Mutations in a minibinder against a Dyella DUF3828 domain-containing protein

Target: MKQQRLEIFGAWLFVASMMFCHGATAQDVEKTDASAENFLRRVYATYKTGSEPPELSSIATPALRDLLHQEQVALDGEMGVLDADPLCNCQDFDIKVQSIHFDHVSDAHASAVVTFTNFGKASKPVELELAKVKGVWRIDDVAGLQGELKKELKSLKKH

Starting binder, 65 residues: MEEHEFVKSLTKAAKYLLKEQKKRIESEEDIEEFVRENFGKYIPSEAILERVVERFAKFAIRGLR

The site was mostly loop, running along the target's Leu75 to Asp85 and Asn89 to Phe93. It combined acidic side chains and exposed backbone with the nonpolar Met79. The binder met it with its first and third helices and two loop segments. All structures and binding changes described here came from computation, not experiment.

The first candidate, H4I with E28S, was predicted to bind far worse than the start. The binder's His4 had rested against the target's Asp92 and Phe119, while Glu28 had no consistent partner. Isoleucine may have suited that partly charged spot poorly, but no reliable complex emerged to show this.

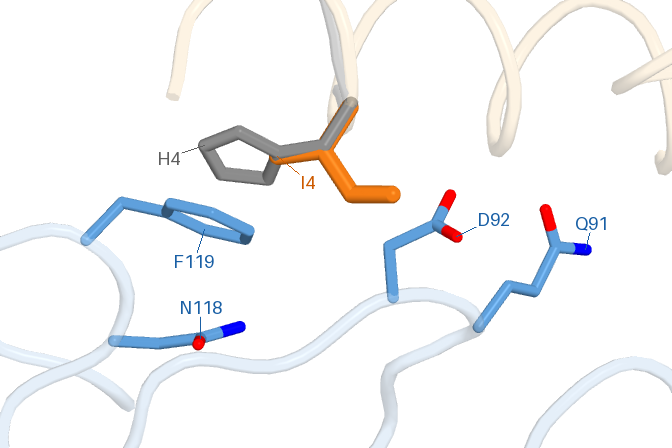
H4I overlaid on the earlier pose near target Asp92 and Phe119, with the old side chain gray, the new one orange and target residues blue. Here and below, any dashes link polar atoms that lie close in one sampled model; only those that persist from model to model count as bonds in the text.

R24K with I61Q was predicted to bind far better, and both mutations were kept. The binder's Lys24 retained arginine's salt bridge to target Asp76 and lay along Gly77 and Glu78, though it no longer paired with Glu78's charge. Binder Gln61 stayed against Met79 and added a hydrogen bond to the Gly77 backbone, which isoleucine's side chain cannot make. Either mutation could have driven the gain.

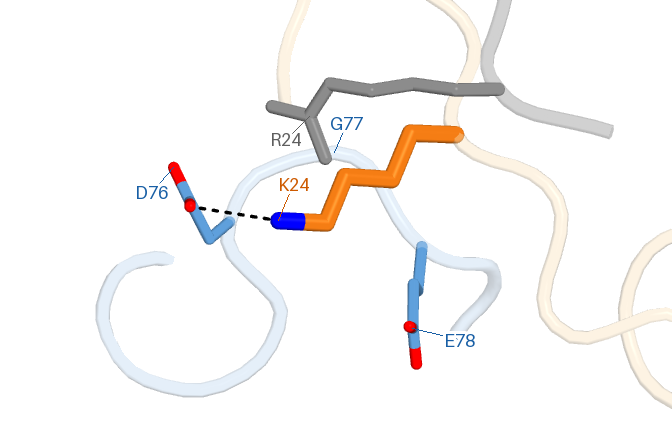
R24K beside target Asp76, Gly77 and Glu78.

E26Y improved predicted binding again and was carried forward. The binder's Glu26 had made no lasting contact, whereas tyrosine covered target Asp76 and Gly77 and hydrogen-bonded to both the side chain and backbone of Asp76. Removing a negative charge near this acidic loop may also have helped.

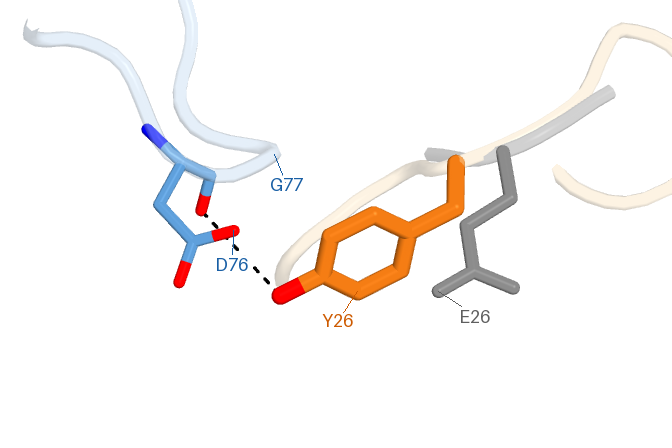
E26Y beside target Asp76 and Gly77.

Combining K19Q, Y26W and F59T gave a candidate predicted to bind far worse than the best design so far. It could not be placed on the target with confidence. The mutations altered the binder's Lys19 beside target Met79, removed the Tyr26 hydroxyl, and shrank Phe59, which had spanned Asp83, Ala84, Asp85 and Gln91. Their effects could not be separated.

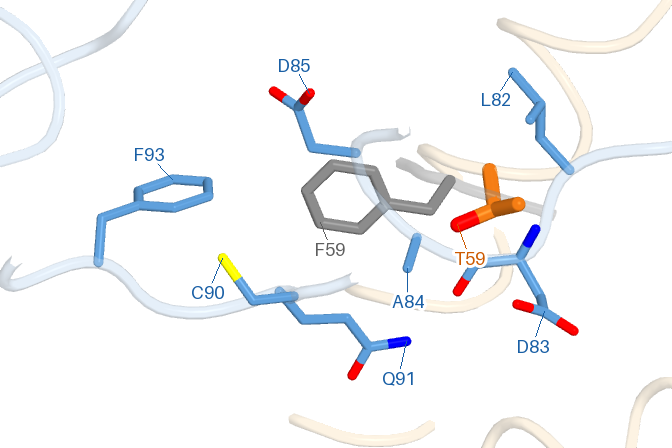
F59T overlaid on the earlier pose near target Asp83, Ala84, Asp85 and Gln91.

With K15W and R55L, predicted binding fell sharply, and the binding mode was uncertain. The binder's Lys15 had donated hydrogen bonds to the backbone of target Gly80, Val81 and Leu82 and paired with Asp83. Binder Arg55 had engaged the Gln91 backbone and the charge of Asp92. Neither replacement could supply a positive charge.

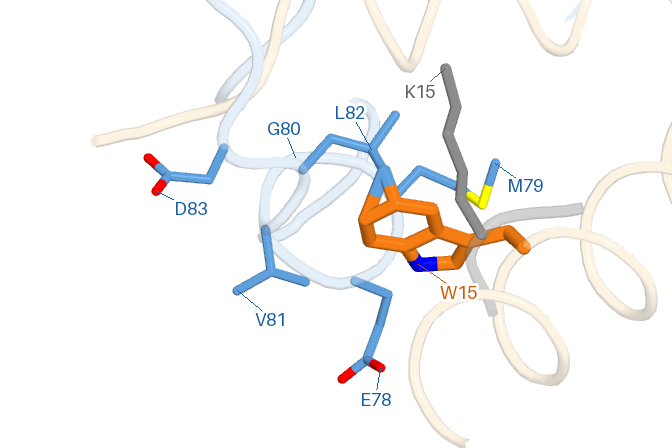
K15W near target Met79, Gly80, Val81, Leu82 and Asp83.

K15Y alone was also predicted to bind far worse. No dependable pose was found, but a change at binder position 15 was evidently enough to unsettle the model. Tyrosine probably could not reproduce the way lysine's compact ammonium group met the backbone of the target loop.

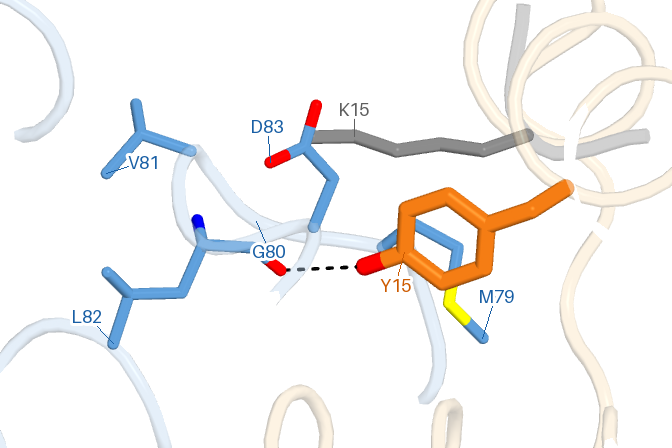
K15Y near the target loop from Met79 to Asp83.

The candidate carrying K8F, R55K and R62P was predicted to bind better and became the best design so far. The binder's Phe8 gave up lysine's hydrogen bond to the target's Asn89 backbone but extended its contact from Asn89 and Gln91 to Asp83 and Ala84. Binder Lys55 preserved arginine's links to Gln91 and Asp92. Pro62 traded a salt bridge with target Glu71 for a seat against Glu71, Leu75 and Gly80. Broader nonpolar contact may have outweighed the lost polar bonds, which also included binder Lys15's salt bridge to Asp83.

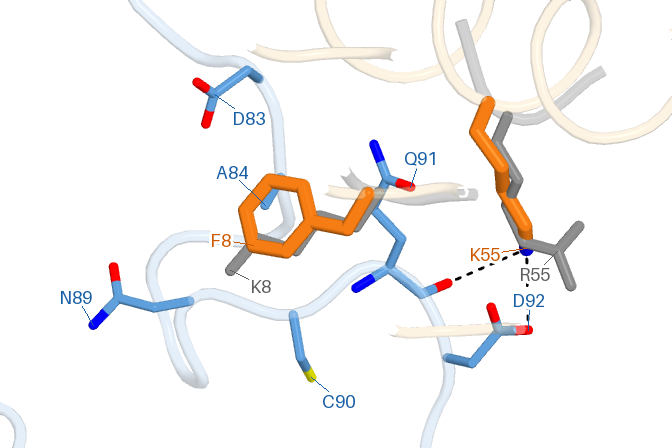
K8F and R55K beside target Asp83, Ala84, Asn89, Gln91 and Asp92.

Next came K15E, predicted to bind far worse. The binder's glutamate still touched target Met79, but lost the hydrogen bonds to Gly80, Val81 and Leu82 and sat close to the like charge of Asp83. Backbone carbonyls need a donor, so lost bonding and repulsion plausibly acted together.

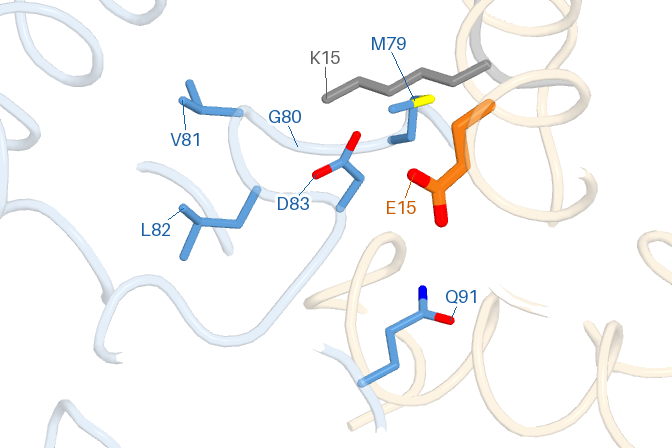
K15E beside target Met79, Gly80, Val81, Leu82 and Asp83.

K15L, I25L and F56L together produced a large drop in predicted binding. Binder Leu15 lay against target Met79 and Asp83 without lysine's hydrogen bonds. Leu25 only grazed Gly77, where the binder's Ile25 had made a backbone hydrogen bond, and Leu56 lost phenylalanine's hold on Met79. Any of these losses could have contributed.

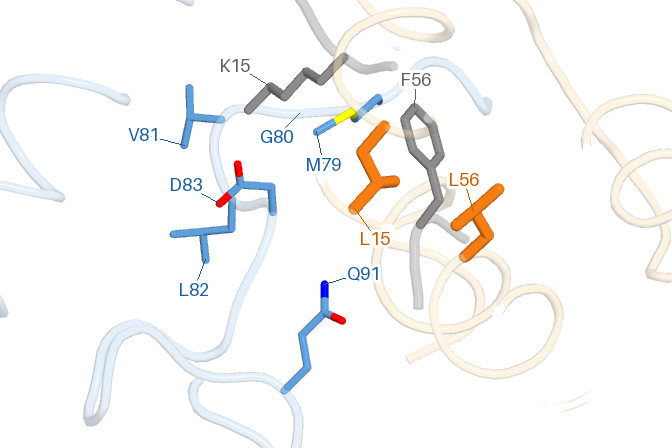
K15L and F56L near the target loop from Met79 to Asp83.

L18V, Y26F and F59L were likewise predicted to bind far worse, with no trustworthy placement. Each mutation trimmed a binder side chain that had a partner: Leu18 at target Met79, Tyr26 at Asp76, and Phe59 across Asp83 to Asp85 and Gln91. In particular, phenylalanine lacks the hydroxyl with which Tyr26 could bond to Asp76.

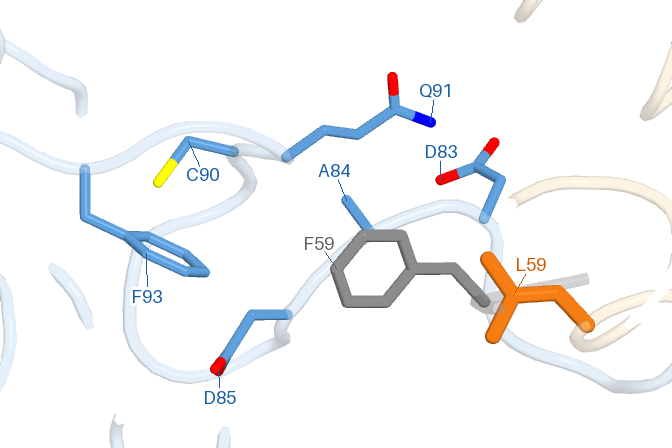
F59L overlaid on the earlier pose near target Asp83, Ala84, Asp85 and Gln91.

For E5D, F8L and K24D, the prediction was much worse binding, and the pose was unresolved. The mutations shortened the binder's Glu5, which had paired with target Lys121, and removed the Phe8 ring. They also put an acid where binder Lys24 had paired with Asp76, making repulsion a likely but untested contributor.

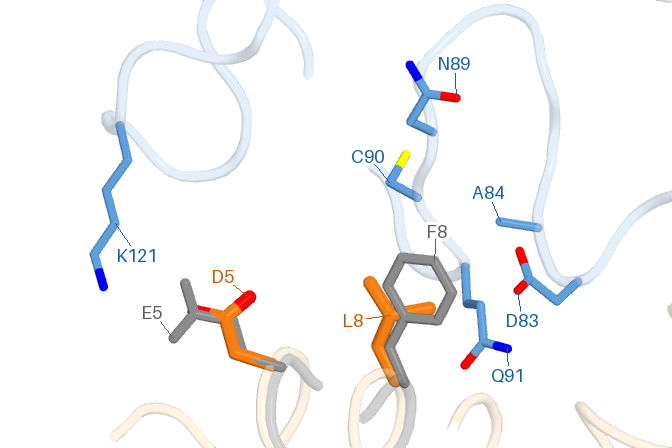
F8L and E5D overlaid on the earlier pose near target Ala84, Asn89, Gln91 and Lys121.

E5S, I25L and F59L made a candidate predicted to bind far worse. Binder Ser5 lost the salt bridge to target Lys121, while Leu25 kept its backbone bond to Gly77. Leu59 touched Met79 and Asp83 but gave up Ala84, Asp85 and Gln91. The binder's Ala60 also lost its bond to Gly80, and Pro62 left Glu71 and Leu75, suggesting that the smaller residue at 59 may have shifted the chain beyond it.

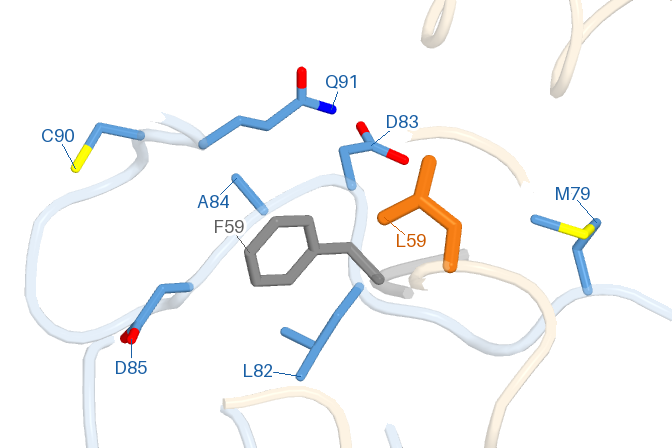
F59L beside target Met79, Asp83, Ala84, Asp85 and Gln91.

K15F left predicted binding about the same and was not kept. The binder's ring lost lysine's hydrogen bonds but lay across target Met79, Gly80, Leu82 and Asp83. Meanwhile, binder Lys12 paired with Asp83 and Lys19 bonded to the Gly80 backbone, perhaps compensating. Lysine was therefore not indispensable here. The contacts did not explain why tyrosine had fared so differently, although it was tried in an earlier design.

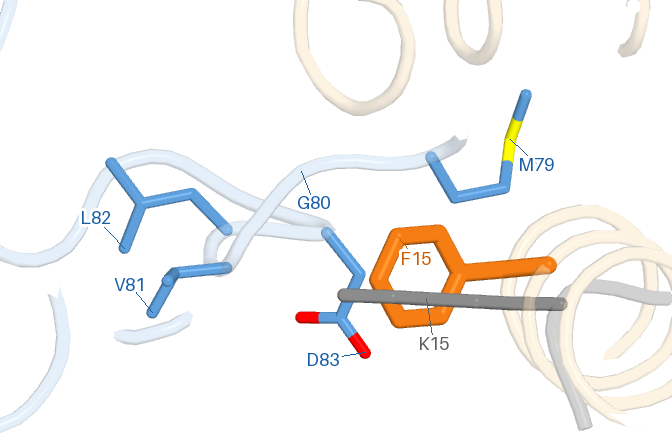
K15F beside target Met79, Gly80, Leu82 and Asp83.

K24Y, F56I and P62A were predicted to bind worse. Binder Tyr24 hydrogen-bonded to target Glu78 but gave up lysine's bonds to Asp76, and its neighbours Ile25 and Tyr26 lost some of their grip on the same loop. Binder Ile56 still reached Met79, and Ala62 kept Glu71 and Leu75 while adding backbone bonds to Gly77 and Glu78. The loosening around position 24 seemed the likeliest cost.

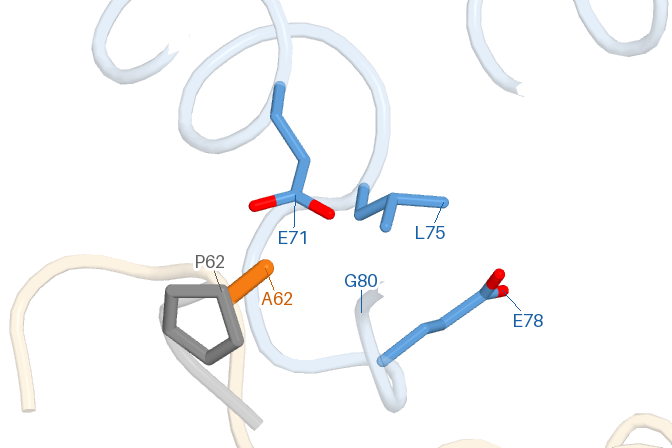
P62A beside target Glu71, Leu75, Glu78 and Gly80.

V7T made no clear difference to predicted binding and was set aside. The binder's Val7 had only brushed target Gln91, and threonine was just as marginal against Gln91 and Asp92. A similarly sized side chain at the rim probably had little to alter.

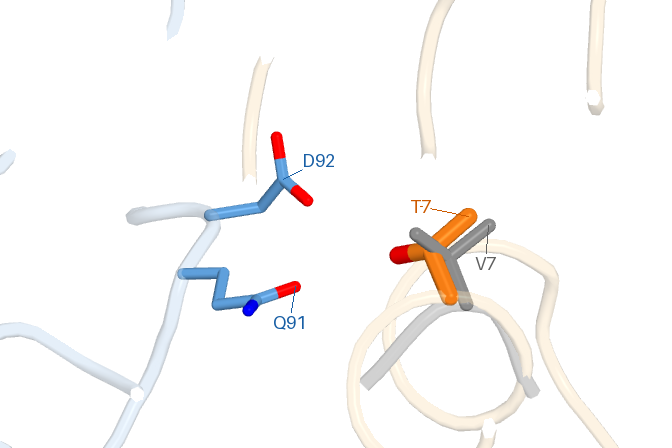
V7T near target Gln91 and Asp92.

L18P, K55F and A60L were predicted to bind far worse, and no convincing complex formed. Proline probably disrupted the binder's first helix where Leu18 had met target Met79. Binder Phe55 could not pair with Asp92 as lysine had, and Leu60 added bulk where the binder's backbone had bonded to Gly80. No single cause was isolated.

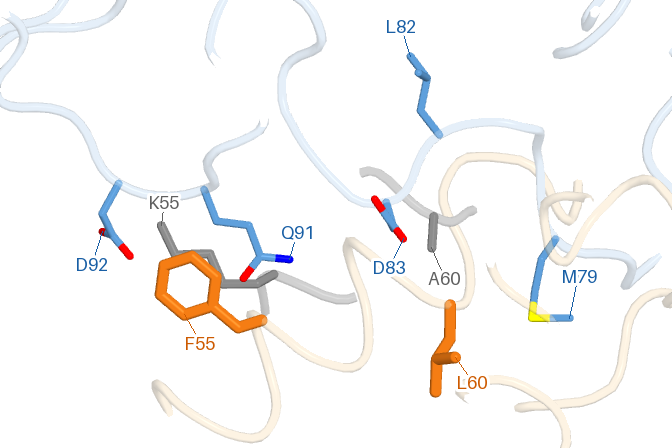
K55F and A60L overlaid on the earlier pose near target Met79, Gln91 and Asp92.

The best design overall carried K8F, R24K, E26Y, R55K, I61Q and R62P. It had a confidently modelled interface and was predicted to bind far better than the start.

Final binder: MEEHEFVFSLTKAAKYLLKEQKKKIYSEEDIEEFVRENFGKYIPSEAILERVVEKFAKFAQPGLR

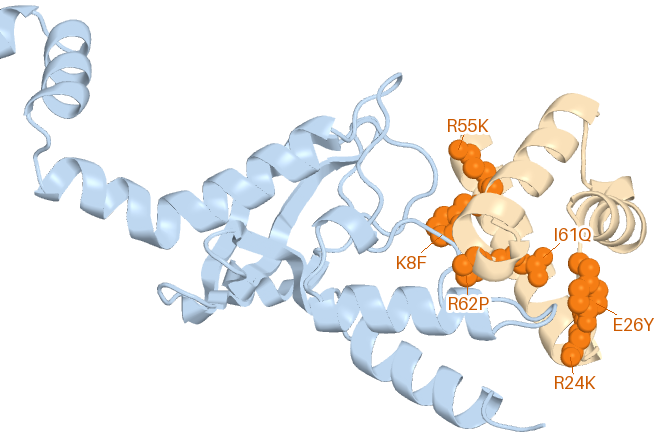
The final complex, with the target pale blue, the binder pale orange and the side chains changed from the start as orange spheres.

The predictions favored a binder that offered hydrogen-bond donors and positive charge to the target's acidic loops. Around target Asp76 to Glu78, that meant lysine at binder position 24, tyrosine at 26 and glutamine at 61, with Tyr26 the only gain shown by a lone mutation. Lysine at 15 suited the backbone of Gly80 to Leu82, and phenylalanine was the only substitute tried that matched it. Basic side chains at 51 and 55 met Asp92, and glutamate at 5 met Lys121.

They also favored broad nonpolar contact: phenylalanines at binder positions 8 and 59 over target Asp83, Ala84 and Gln91, Leu18 and Phe56 against Met79, and Pro62 against Leu75. The clearest things to avoid were glutamate and tyrosine at 15. Acid at 24, loss of charge at 55, smaller residues at 8 or 59 and proline within the first helix also accompanied worse predicted binding, though only in combination with other mutations.